Scientist: A lone tryptophan sits in the long, mostly helical site on our target, a prophage protein. Its partner is a 76-residue minibinder.

The target is: MRQVPFEVLMHAENALSESEGAYEVLSMWLDSIPESEEFHGEACKVSAIMSLLHKSIGELVKAREAYSEKRA

The starting binder is: NSNMTEKEFLQKRKKRKLRFIKTALELFSAALGVIQTFIKILPEDSETVKHLKNVAKNTKEVMKALKEARAAARAE

Folding the sequences together gives this model.
């Protein structure tokens, strides 16, 4: 059906939105960590996870662009 | 005693941290399901599928790191 490809594109947008939501939740976690030596390791771990997620969001954007621009 | 001790403060922070991890894992699990469905309905050799497979791989790595953080937090 013609609506199935359109709904699939909407699902790609939903996956992106959910990944960006997860990034915001991790940012809130990072903000909640006290600025002290005791908790520095935790802050570094959250930042590392956010960096991996940033890369994944970038790849998802590329997938959306490849799908949208491609039909030729 | 009845005042919040340092232990009680750290325990509440632990619970909040676990709540953040849980929410992030739920969002990633939903995203991964959509991505894997997307991969299955597209031509295997498409450029879109190439990127989606990378996203699925990266998402699984993030989820693994979050599950390890969850286990470490529970062990505190």

Colleague: That tryptophan, W29, meets F20, I21 and K17 on the binder's first helix, while the second helix runs along the target from I49 to Y67. All structures and outcomes here come from computation, not measurement. Each mutant is built on the best binder so far, the reference, and compared with it.

Scientist: What happens with A24->Y and H51->D together?

Colleague: A24 only grazes target A22, V25 and L26, while H51 hydrogen-bonds to target E59 and rests against K62 and A63. Predicted affinity is lower. The mutant has no reliable pose, so its contacts are unknown. Tyrosine may crowd the interface, or aspartate may repel E59, but the effects cannot be separated.

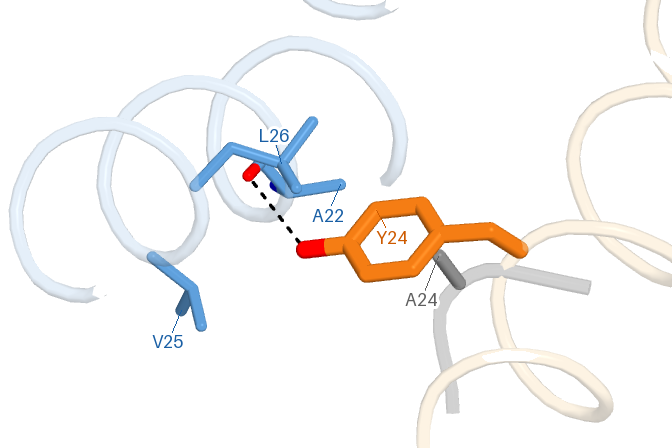
A24->Y is shown with the old side chain gray, the new one orange, and target A22, V25 and L26 blue. The close-ups each come from a single predicted structure, whose polar contacts are dashed; the text follows the consensus of the predictions, so the two can differ.

Scientist: E6, early in the first helix, has no lasting target contact. What does E6->R do?

Colleague: The modelled interaction gets much stronger, and this becomes the reference. R6 forms a salt bridge with target E38, and binder F9 now meets target F39. The gain could come from the bridge, from removing a negative charge near an acidic patch, or both.

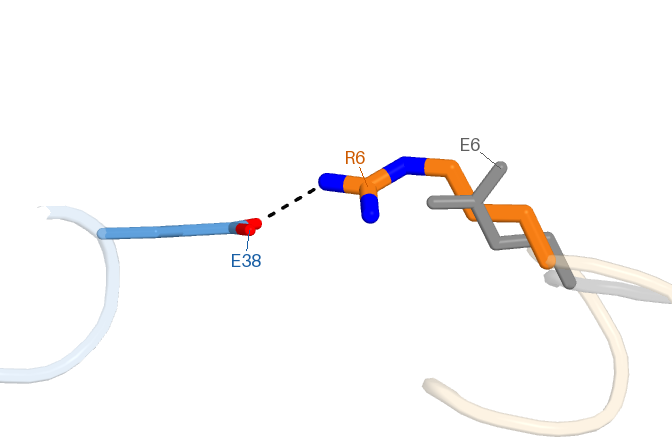
E6->R is shown with target E38.

Scientist: And F38->Y, near the other end of that helix?

Colleague: F38 lies against target V8, H11 and A12. Predicted affinity is essentially unchanged, so phenylalanine stays. Tyrosine keeps V8 and A12, and its hydroxyl seems to add nothing useful.

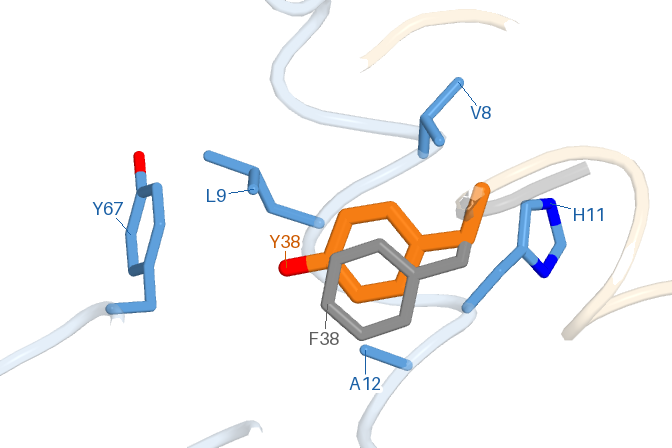
F38->Y appears among target V8, H11, A12 and Y67.

Scientist: Nearby, V34 touches target H11 and A15. How does V34->N fare?

Colleague: It is predicted to be highly advantageous and is carried forward. Asparagine keeps both contacts and hydrogen-bonds to target H11 and E18. Binder L27 and A30 also gain contact with E18, and binder I35 with A15. The amide probably satisfies polar groups that valine can only cover.

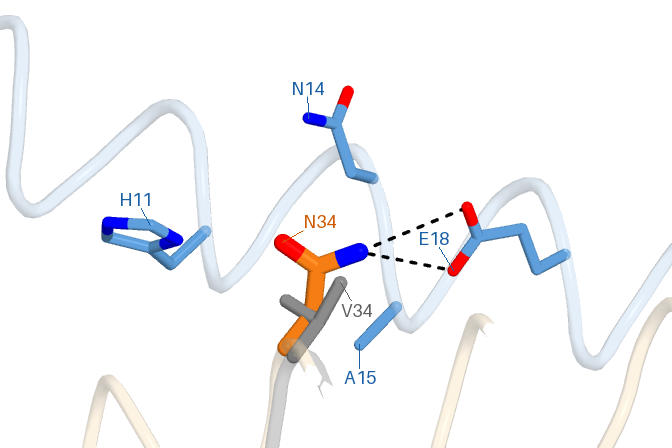
V34->N is drawn with target H11, N14, A15 and E18.

Scientist: What about A71->K, late in the second helix?

Colleague: A71 makes no persistent contact with the target. The modelled interaction holds steady, and the reference stands. Lysine finds no partner either, presumably because it lies outside the interface.

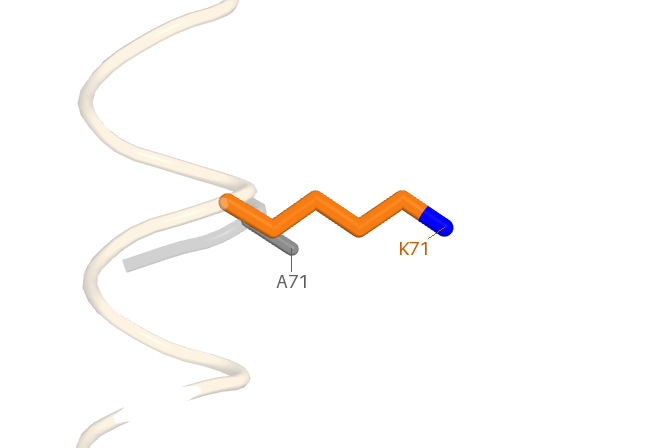
A71->K is shown with no target residue close enough to draw.

Scientist: L27, in the first helix, sits against target E18, G21 and A22. What follows from L27->V?

Colleague: The modelled interaction gets weaker, so leucine remains. Valine retains E18 and A22 but loses G21, although binder V62 picks up target L53. Glycine has no side chain, and reaching that recessed surface probably takes leucine's length.

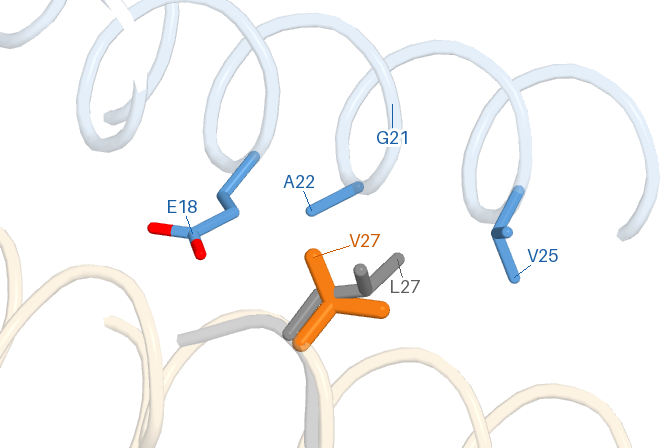
L27->V faces target E18, G21, A22 and V25.

Scientist: Suppose R6->N comes together with R13->H?

Colleague: R6 pairs with target E38, while R13 pairs with target E42 and leans on P34 and F39. The combination is predicted to be tolerated, without gain, and is not kept. N6 has no stable contact. H13 hydrogen-bonds to E42 and touches target I33 and F39, and binder F9 reaches P34. Either these contacts compensate for the lost bridges, or what matters most at position 6 is being rid of glutamate.

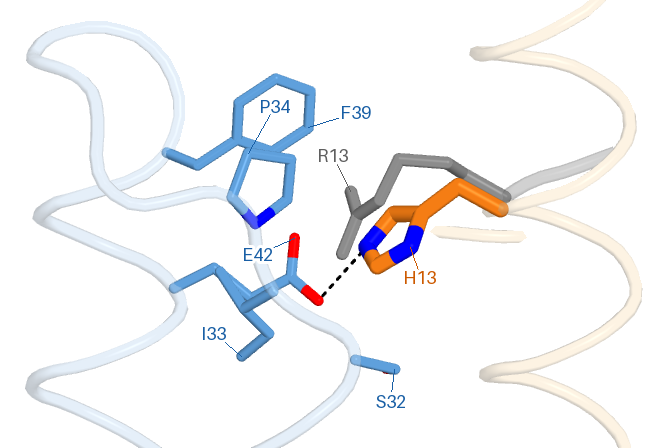
R13->H is shown with target I33, P34, F39 and E42.

Scientist: And R6->K alone, replacing the arginine paired with target E38?

Colleague: Predicted affinity is about the same, and arginine stays. Lysine makes the same salt bridge, so either positive group appears to serve.

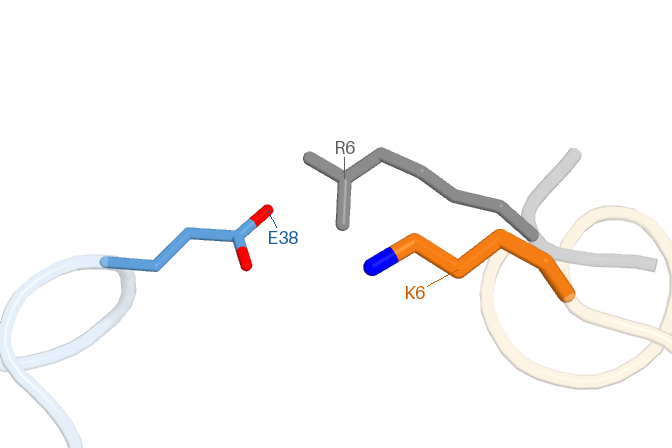
R6->K appears beside target E38.

Scientist: In the second helix, V55 contacts target E59 and L60. What does V55->Q do?

Colleague: That substitution is predicted to be damaging and is dropped. Glutamine keeps both neighbours and adds target S56. Binder T59 hydrogen-bonds to S56, and binder L66 meets target I49. However, binder L27, I35 and N58 lose target E18, A15 and L52, respectively. A longer, polar side chain may unsettle the fit of both helices.

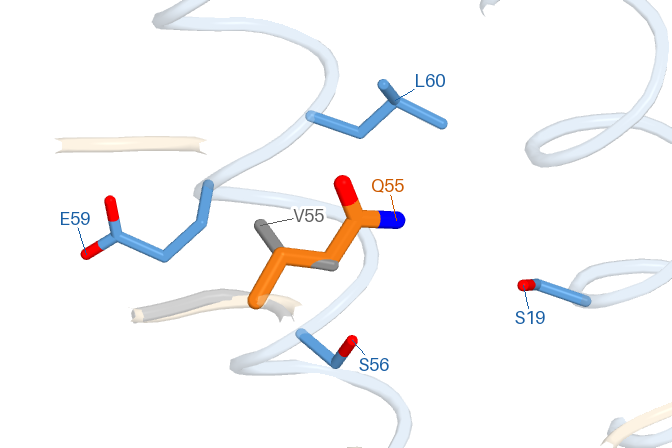
V55->Q is drawn with target S19, S56, E59 and L60.

Scientist: How about F9->Y, where the binder's ring rests on target F39?

Colleague: There is no real change in predicted affinity, so F9 remains. Tyrosine only brushes target P34 and F39, and binder R13 loses P34. Close packing here may contribute little.

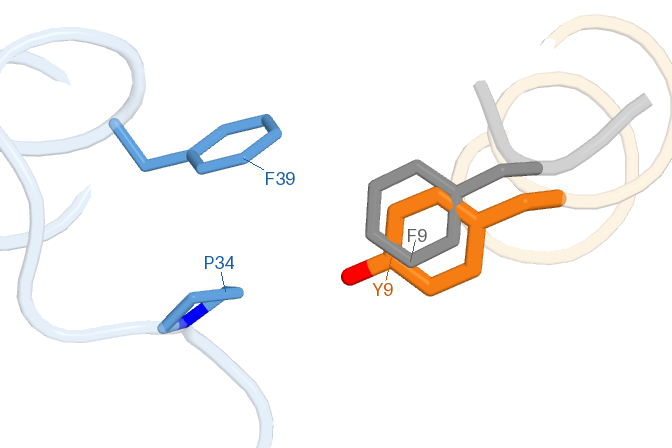
F9->Y is shown near target P34 and F39.

Scientist: L42, in the loop between the binder's helices, touches target Y67. What of L42->M?

Colleague: The modelled interaction is comparable, and leucine stays. Methionine also touches Y67, suggesting that either nonpolar chain can cover the ring.

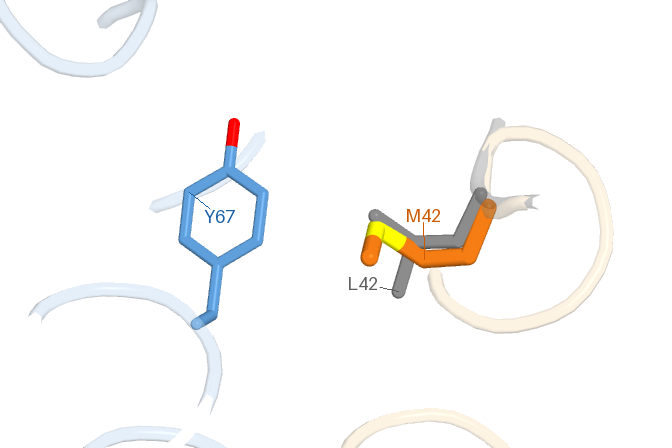
L42->M appears with target Y67.

Scientist: What happens when T37->H accompanies T48->W?

Colleague: T37, in the first helix, touches target H11. T48, in the second, contacts target A63 and hydrogen-bonds to the backbone of Y67. This mutant has lower predicted affinity and is set aside. H37 still touches H11, while W48 spreads over target K62, A63 and A66 without that hydrogen bond. Binder N34 and F38 gain contacts, but binder I35, E47 and H51 lose some. The missing bond and added bulk are plausible causes, though neither substitution is isolated.

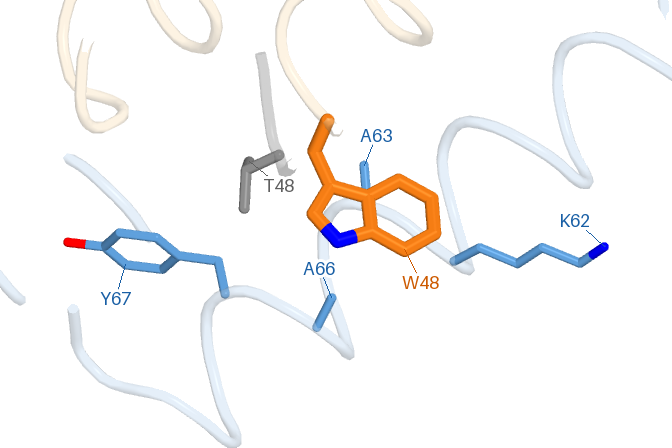
T48->W is drawn with target K62, A63, A66 and Y67.

Scientist: F20 lies against the target's W29, V25 and M28. How does F20->L compare?

Colleague: It is predicted to be tolerated, leaving the reference as it is. Leucine reaches the same residues, and binder V62 gains target L53. The patch seems to need hydrophobic cover, not necessarily a ring.

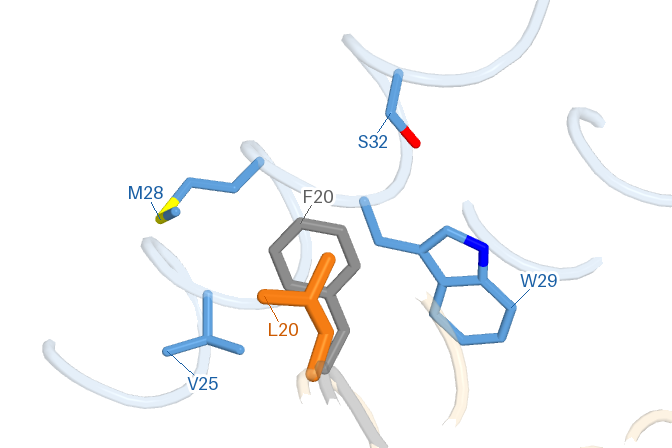
F20->L faces target V25, M28, W29 and S32.

Scientist: And F28->H, further along the first helix?

Colleague: F28 contacts target A22, L26 and L53. Predicted affinity stays level, and phenylalanine is retained. Histidine keeps only L53, but binder A24, V62 and L66 gain target L26, L53 and I49, respectively, which may offset the loss.

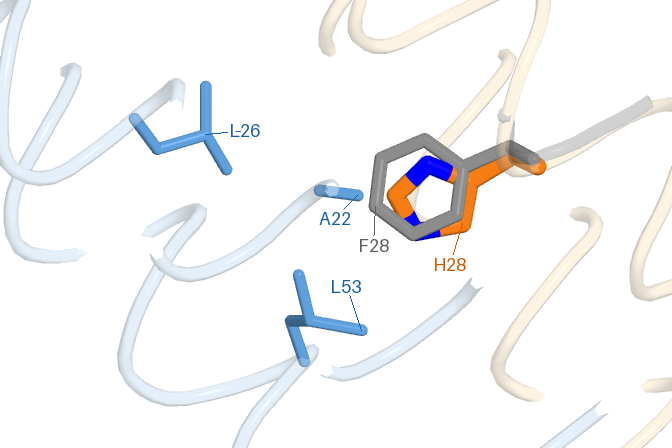
F28->H is shown with target A22, L26 and L53.

Scientist: What about F38->L with V62->I, one in each helix?

Colleague: In the reference, F38 touches target V8, A12 and Y67, and V62 touches target L52. Predicted affinity is higher, and both substitutions are kept. L38 meets target V8, H11 and A12, while I62 spans target I49, L52 and L53. Binder I41, L42 and L66 gain target E7, V8 and I49, respectively. Isoleucine's extra carbon may fill a hydrophobic gap, and leucine may let its neighbours settle closer, but the credit belongs to the pair.

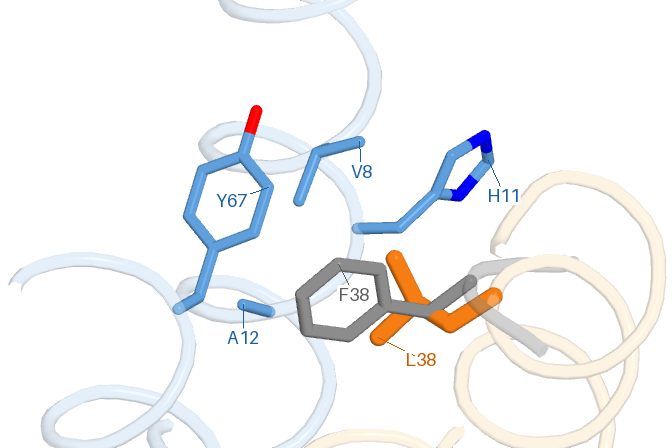
F38->L appears among target V8, H11, A12 and Y67.

Scientist: N58, in the second helix, rests against target L52 and S56. What does N58->D do?

Colleague: The modelled interaction is much the same, so asparagine stays. Aspartate keeps both contacts and forms a salt bridge with target K55, but lies near the negative target E59. Binder H51 and N54 gain contacts with E59, while binder R16 loses target S32. Attraction and repulsion may roughly cancel.

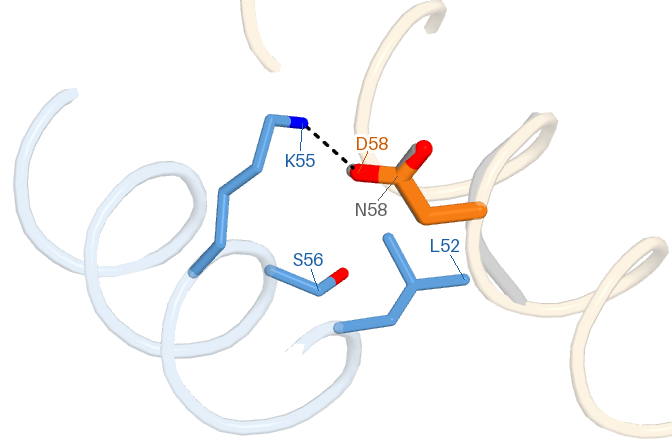
N58->D is drawn with target L52, K55 and S56.

Scientist: Which design is best overall?

Colleague: The one carrying E6->R, V34->N, F38->L and V62->I. Its predicted affinity is far higher than the starting binder's, and its interface is modelled with confidence.

Its sequence is: NSNMTRKEFLQKRKKRKLRFIKTALELFSAALGNIQTLIKILPEDSETVKHLKNVAKNTKEIMKALKEARAAARAE

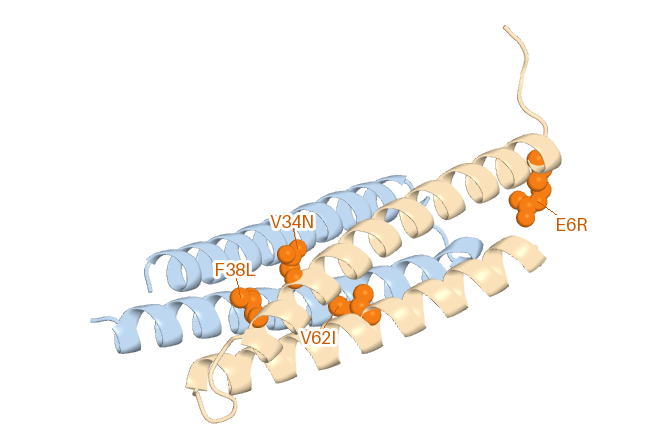
The final complex shows the target in pale blue and the binder in pale orange, with side chains that differ from the start as orange spheres.

Scientist: So what does this target want from a binder?

Colleague: The predictions favor a long hydrophobic face with well-placed polar groups. Binder position 34 suits an asparagine that bonds to target H11 and E18. Near the acidic target E38 and E42, the best design has positive residues at 6, 13 and 17, although asparagine at 6 with histidine at 13 is tolerated.

For packing, they favor leucine at 27 over target G21, compact valine at 55, and leucine at 38 together with isoleucine at 62. Phenylalanine or leucine at 20 covers target W29, and binder positions 9, 28 and 42 also allow some variation.

They argue against glutamate at 6, valine at 27 or 34, and glutamine at 55. They also disfavor A24->Y with H51->D, and T37->H with T48->W, so the cautious choice keeps 24 and 37 small and preserves the hydrogen bonds from binder T48 and H51.